The starting design is a 64-residue minibinder that lays two helices against an archaeal ribonuclease, VapC. Every structure and outcome here is computed, so statements about binding describe predicted interface quality and have not been tested by experiment.

Target sequence: MHCLGANALIDYLEGEPKIATFLEETDRRPLFASTIALHEVFVGAARLRGRSGVADARSDLDWVEPLELSPGGAAEAAVIDAELRDAGTPIGAMDTIIAGTVRDAGATLVTADGHFDAVRDLDVRRYR

Starting design: MTEPKRRSVLDFHRFEARRYVKAAIEVLESSEAGSGEAVEEALELLEKAVLHVGKILKILRDSR

The predicted pose of the binder on its target:
Amino acid sequence: MHCLGANALIDYLEGEPKIATFLEETDRRPLFASTIALHEVFVGAARLRGRSGVADARSDLDWVEPLELSPGGAAEAAVIDAELRDAGTPIGAMDTIIAGTVRDAGATLVTADGHFDAVRDLDVRRYR
Amino acid sequence: MTEPKRRSVLDFHRFEARRYVKAAIEVLESSEAGSGEAVEEALELLEKAVLHVGKILKILRDSR
Repeated sequence: MHCLGANALIDYLEGEPKIATFLEETDRRPLFASTIALHEVFVGAARLRGRSGVADARSDLDWVEPLELSPGGAAEAAVIDAELRDAGTPIGAMDTIIAGTVRDAGATLVTADGHFDAVRDLDVRRYR
Repeated sequence: MTEPKRRSVLDFHRFEARRYVKAAIEVLESSEAGSGEAVEEALELLEKAVLHVGKILKILRDSR
């Protein structure tokens, strides 16, 4: 199970070849995204073009399966936050929730963000 | 979106559509193809293929 991070979704929307190439080369399906990662994309779209920007982004990403934040994912995010504080390597609050969702599901996070490498027991695939 | 970047996204969706069509064929050719579960799985795979073809058509339309 592959779960696309926010920058993977943005790169797809902007036509970045590296995400497209990576997705062609991996066989894991369906392709997911955390609803928190989708929220981050939609925030950017709303700031640029309001409601119509969000509507366009939703339509352009309708091939991605949502991976919703569950109570299990929320609990896992809290554990990750404690682990990162103990290690002295905090990440952003939204990134902690994304990591918790992905780790709870036993999925692989597809991202360009190196900050997720600090999260223990998270399978991270960096496409660039 | 520049032309080379648009081509990469187009190719991704072509590959996805082909992948899901191929998977649906394999389900329908299996020894279990007569089950309601197998038919439902094939339908879901074909619906995903159609979604990706729709992305190809949108990209081609928007580039004209």

On the binder's first helix, V9 and H13 meet target Y12, F12 rests against target L23, L31 and W63, and E16 and R19 form salt bridges with target R29 and D27, respectively. On the second, L51 and H52 touch target W63, while K55 and K58 pair with target D62 and D60. Each mutant is made from and compared with the reference, the best design so far, which is initially the starting design. All changes are in the binder.

Problem: How does K5->E/R19->F fare?

Solution: It is predicted to bind worse. In the reference, binder K5 touches target G15, and binder R19 bonds to target D27 and the T26 backbone. Phenylalanine cannot make those polar bonds, which may matter, but the mutant cannot be placed reliably.

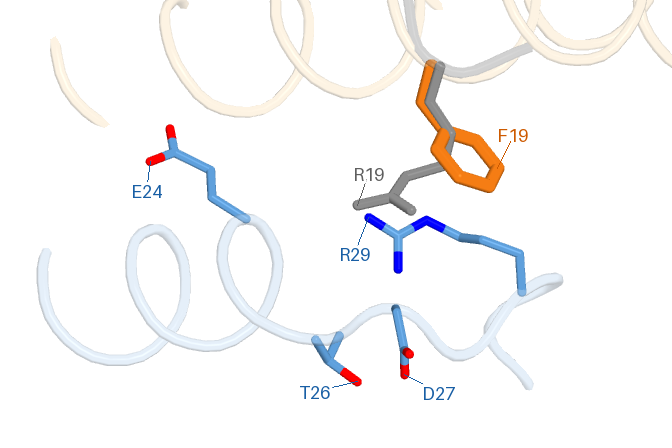
R19->F, with the old side chain in gray, the new one in orange, and target E24, T26, D27 and R29 in blue. These views use one predicted model apiece and draw its polar contacts as dashes; the description keeps to bonds found in a majority of the models.

Problem: What follows from F12->L/E16->D/K55->F?

Solution: The calculation disfavors it and finds no dependable binding position. Possible costs are less hydrophobic cover for target L23, L31 and W63, a shorter reach toward target R29, and loss of the charge that pairs with target D62.

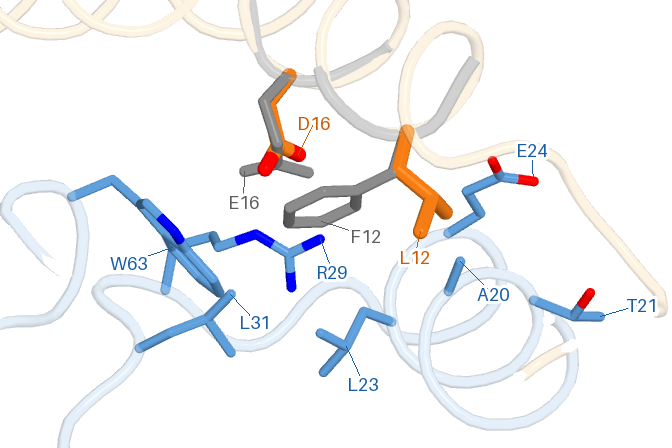
F12->L/E16->D overlaid on the reference pose, with target L23, R29, L31 and W63.

Problem: What does V9->E/H13->N do?

Solution: It is expected to reduce affinity. Binder V9 and H13 both lie against target Y12, and H13 also touches target W63. An acid and a small amide probably suit this aromatic surface less well, though the new contacts are uncertain.

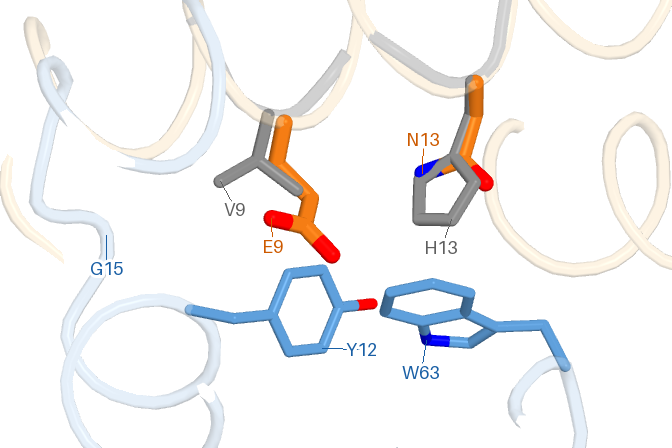
V9->E/H13->N overlaid on the reference pose, with target Y12, G15 and W63.

Problem: How does V9->L/R19->E compare?

Solution: This mutant is predicted to bind better and becomes the reference. Binder L9 stays on target Y12 and reaches A20 instead of G15. Binder E19 gives up the bonds to target T26 and D27 but removes a positive charge beside target R29. Either the longer hydrophobic side chain or the eased repulsion could be responsible.

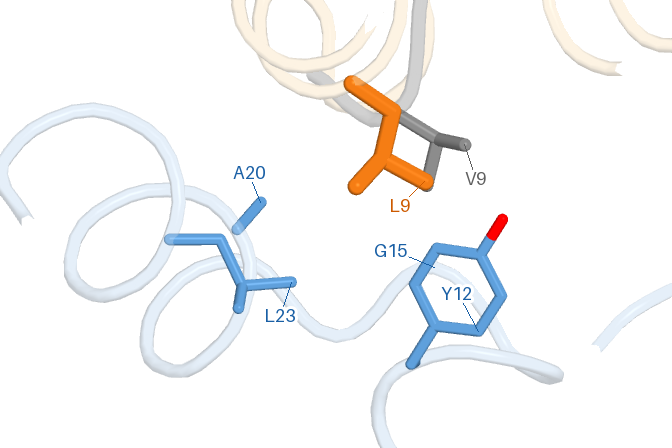
V9->L beside target Y12, G15, A20 and L23.

Problem: What happens with E16->M/K55->R?

Solution: The modelled interaction gets much weaker, with no trustworthy placement. Methionine cannot keep binder E16's salt bridge to target R29. Arginine preserves the charge of binder K55, but its broader tip may fit differently against target S59 and D62.

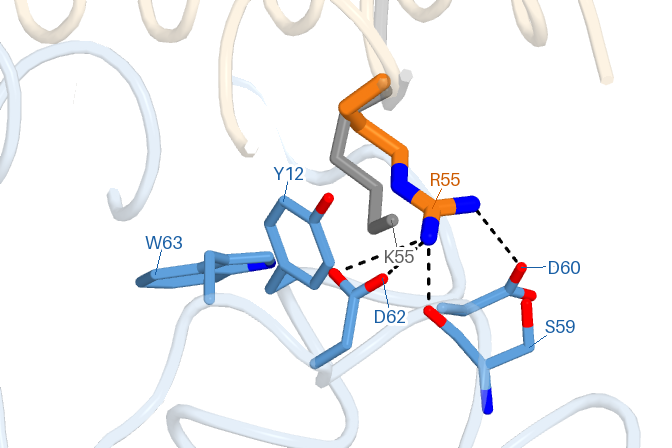
K55->R beside target S59, D60, D62 and W63.

Problem: And E16->D/K55->S?

Solution: It is predicted to be damaging. Binder D16 still pairs with target R29, whereas the short S55 loses the bonds to target S59 and D62. Binder K58 also shifts from target D60 to S59, so the likelier cost lies on the second helix.

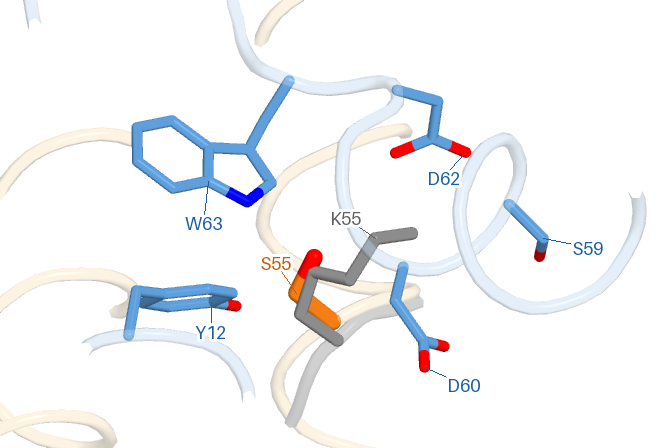
K55->S beside target S59, D60, D62 and W63.

Problem: What is the effect of K5->E/H13->N?

Solution: Predicted binding is worse. Binder N13 keeps the hydrogen bond to target Y12 but loses histidine's packing against target Y12 and W63, suggesting that the ring itself is useful. Binder E5 also loses touch with target P17 and brings a negative charge near target E14 and E16.

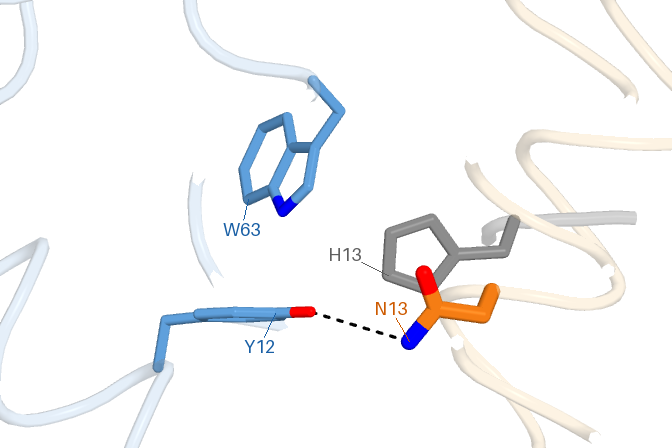
H13->N beside target Y12 and W63.

Problem: How does K5->E/H13->N/F15->Q fare?

Solution: It is strongly disfavored by the calculation. It differs from the previous mutant only by F15->Q, so that change appears costly in this setting. Binder F15 merely grazes target R29 in the reference, and the mutant has no reliable pose, so the contacts do not explain the larger drop.

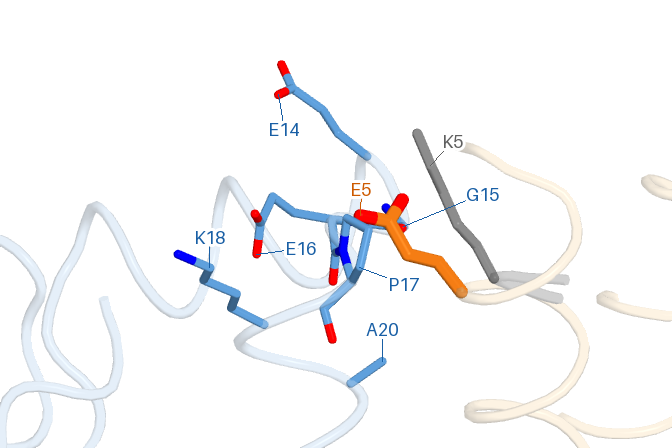
K5->E overlaid on the reference pose, with target E14, G15, E16 and P17.

Problem: What does L9->F/L51->F do?

Solution: Affinity is expected to fall sharply. Binder L9 fits against target Y12 and A20, and binder L51 against target D62. A rigid ring may be hard to accommodate at either site, but the model is too uncertain to show this.

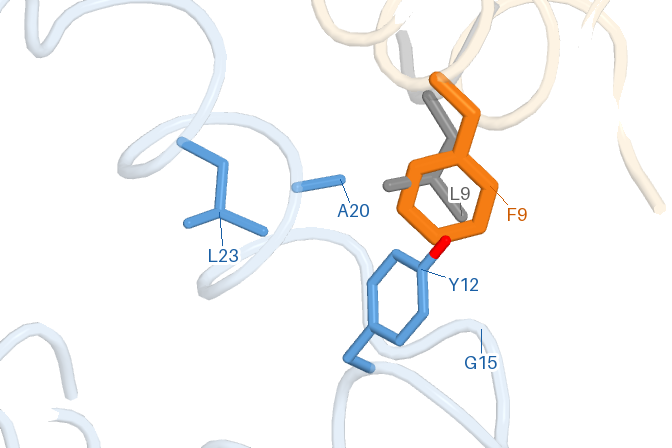
L9->F beside target Y12, G15, A20 and L23.

Problem: What follows from K5->Y/F12->V/Y20->E?

Solution: It is predicted to bind far worse, and its position is unresolved. Valine is probably too small to span target L23, L31 and W63 as binder F12 does. The other changes replace side chains that touch target G15, P17 and R29, so the cause may be shared.

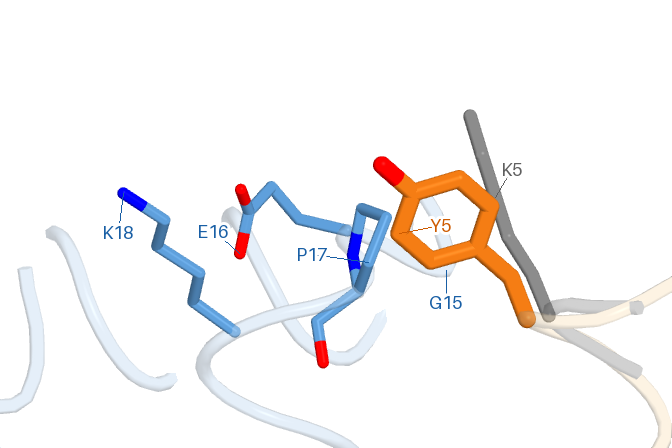
K5->Y overlaid on the reference pose, with target G15, E16, P17 and K18.

Problem: How does D11->A/F12->Q/E16->Y compare?

Solution: It is predicted to be severely damaging, with no clear docking arrangement. Removing binder D11's charge near target E24 might ease repulsion. Any benefit seems outweighed by putting a polar amide on the hydrophobic patch and removing the acid that pairs with target R29.

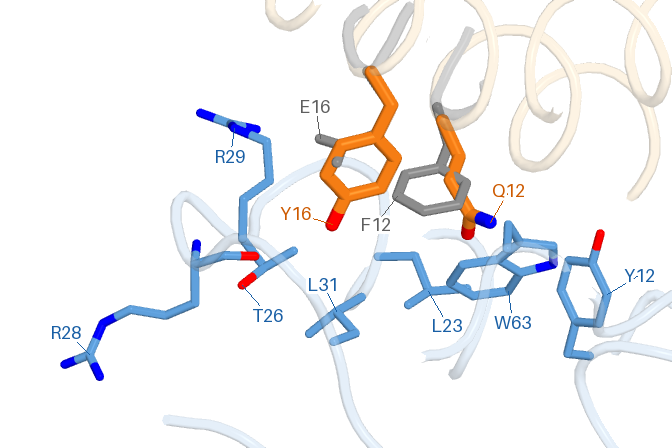
F12->Q/E16->Y overlaid on the reference pose, with target L23, R29, L31 and W63.

Problem: What happens with L9->R/E19->W?

Solution: The modelled interaction gets stronger, and both changes enter the reference. Binder R9 lies along target Y12 and G15 and hydrogen-bonds to target Y12 and the L13 backbone, so its long, flexible side chain supplies both packing and polar bonds. Binder W19 rests against target R29, and aromatic rings often pair well with arginine. Their contributions cannot be separated.

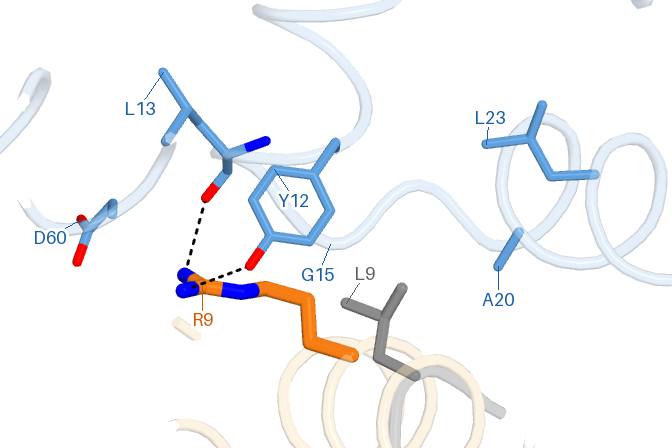
L9->R beside target Y12, L13, G15 and D60.

Problem: What is the effect of K5->R/F15->M?

Solution: The calculation strongly disfavors it. Yet binder R5 gains a hydrogen bond to the target E14 backbone and a salt bridge with target E16, and binder M15 still touches target E24. Some packing on target A20 and R29 is lost, but the contacts do not account for so large a drop.

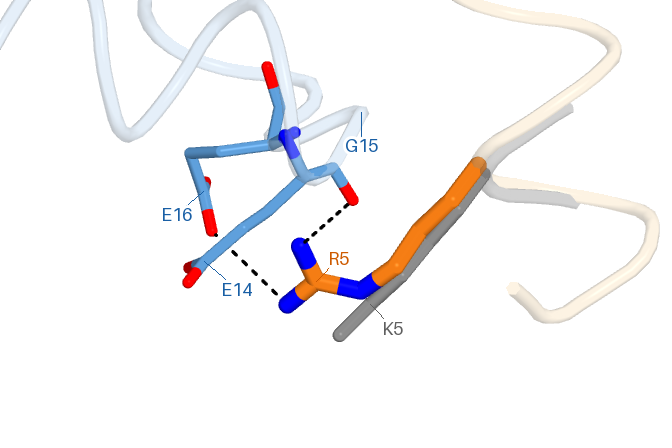
K5->R beside target E14, G15 and E16.

Problem: How does W19->D/K55->H/K58->Y fare?

Solution: It is expected to reduce affinity greatly and cannot be positioned with confidence. Binder D19 replaces the ring against target R29 with an acid that may repel target D27. Replacing both lysines also strips positive charge from the helix facing target D60 and D62.

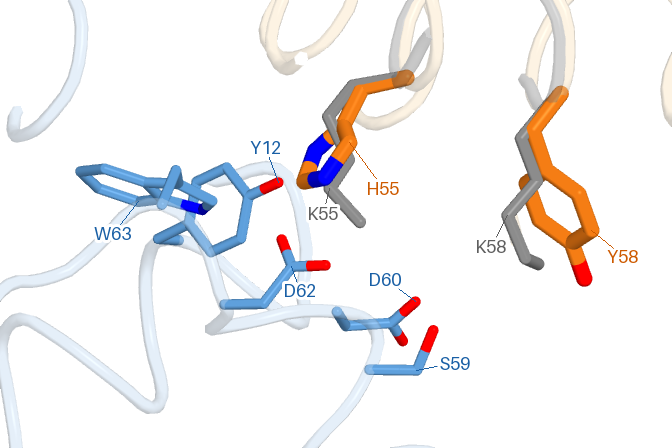
K55->H/K58->Y overlaid on the reference pose, with target S59, D60, D62 and W63.

Problem: What does K5->N/S8->K/F15->L do?

Solution: Predicted binding is much worse. In the reference, binder K5, S8 and F15 touch target G15, P17 and E24, respectively. Lysine may suit the proline surface poorly, or the phenylalanine ring may be missed, but there is no dependable pose to tell which.

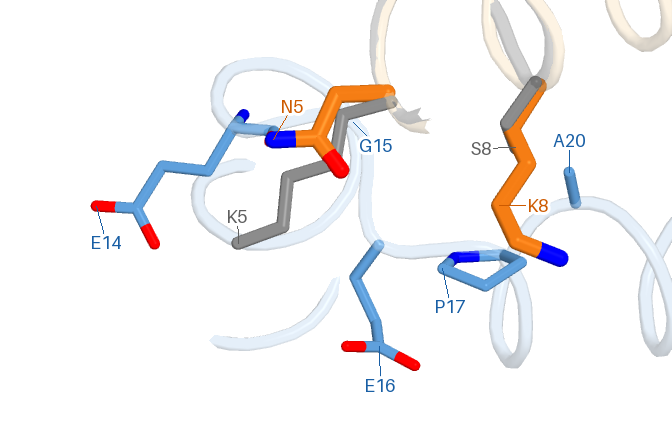
K5->N/S8->K overlaid on the reference pose, with target E14, G15, E16 and P17.

Problem: What follows from S8->I/K48->R/K55->H?

Solution: It is favored by the calculation and becomes the reference. Binder I8 covers target G15 as well as P17, and binder R48 keeps the salt bridge to target E65 while reaching P30. Binder H55 trades lysine's bonds for a hydrogen bond to target D62 and packing on D60 and W63, while binder K58 pairs with target D60. Broader packing may explain the gain. K55->H also appears in a strongly disfavored mutant lacking binder W19 and K58, so the accompanying changes seem to matter.

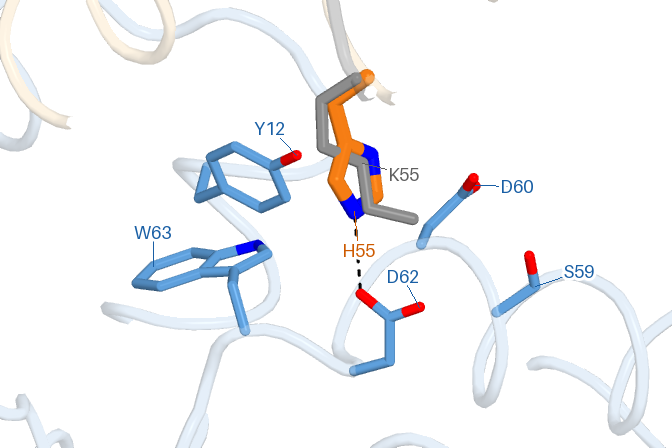
K55->H beside target S59, D60, D62 and W63.

Problem: How does F15->H/W19->Y/R48->M compare?

Solution: The modelled interaction weakens. Binder H15 gains a hydrogen bond to the target E24 backbone, but binder Y19 lacks the one that W19 makes to target D27 in the reference. Binder M48 leaves target P30 and E65, and these losses plausibly outweigh the gain.

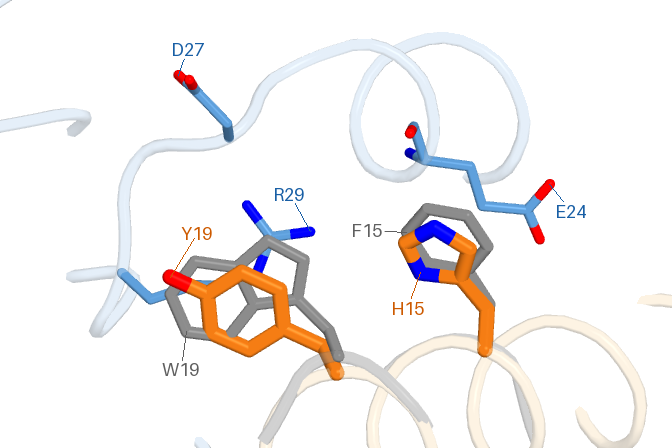
F15->H/W19->Y beside target E24, D27 and R29.

Problem: What happens with R48->E/L51->Y?

Solution: It is predicted to be highly damaging, leaving the placement uncertain. Binder E48 would face a like charge in target E65, and tyrosine may crowd the site where binder L51 meets target D62 and W63.

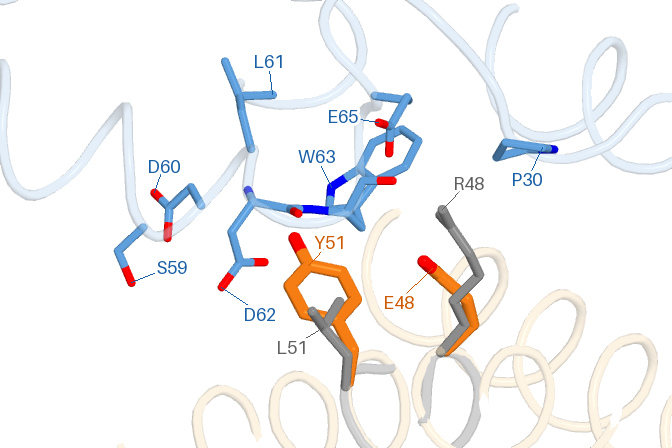
R48->E/L51->Y overlaid on the reference pose, with target P30, D62, W63 and E65.

Problem: What is the effect of M1->R/R48->K?

Solution: It is predicted to bind worse. Binder K48 retains the salt bridge with target E65 but loses contact with P30, hinting that arginine offers more than charge here. Binder M1 only brushes target L13 and E14, and R1 finds no lasting partner, though that change could also contribute.

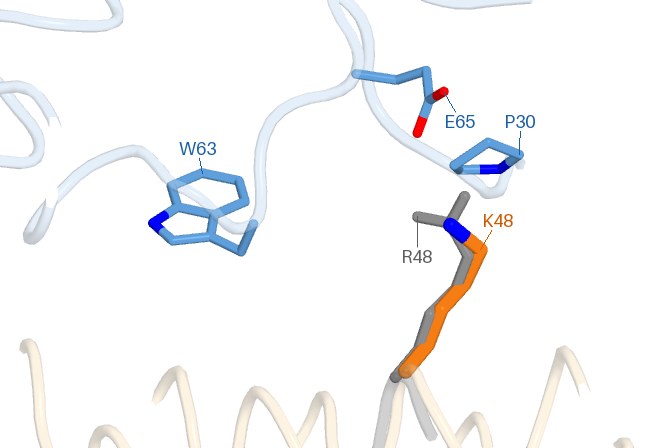
R48->K beside target P30, W63 and E65.

The best design overall differs from the start by S8->I/V9->R/R19->W/K48->R/K55->H. It is predicted to bind far better than the start, with a confidently modelled interface.

Best design: MTEPKRRIRLDFHRFEARWYVKAAIEVLESSEAGSGEAVEEALELLERAVLHVGHILKILRDSR

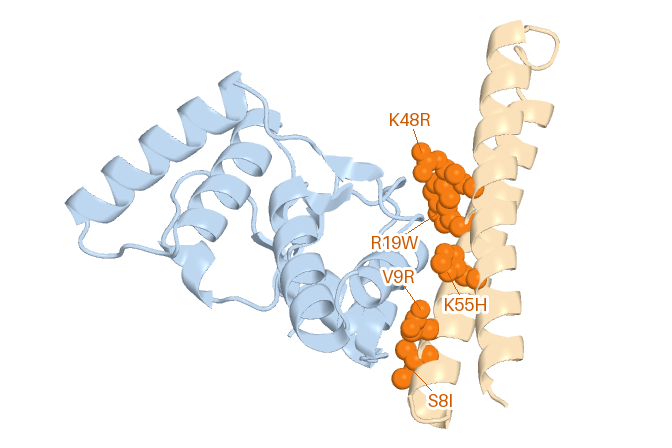
The whole final complex, with the target in pale blue, the binder in pale orange and the side chains that differ from the start as orange spheres.

The predictions favor a binder that covers the patch around target Y12, L23 and W63 with rings, here binder F12 and H13. Nearby they favor a hydrophobic side chain at binder position 8 and one that can both pack and donate hydrogen bonds at 9. Further along that helix, they favor binder F15 against target E24, and an acid at 16 and tryptophan at 19 around target R29. On the second helix, they favor partners for the target's acids: binder R48 for target E65, binder H55 for target D62 and binder K58 for target D60.

The calculation disfavors mutants that shrink binder F12 or H13, replace K5 or F15, remove the acid at 16, put an aromatic ring at 51, or take the positive charge from 48 or 58. Because these changes come in combinations, the preference at any single position remains an inference.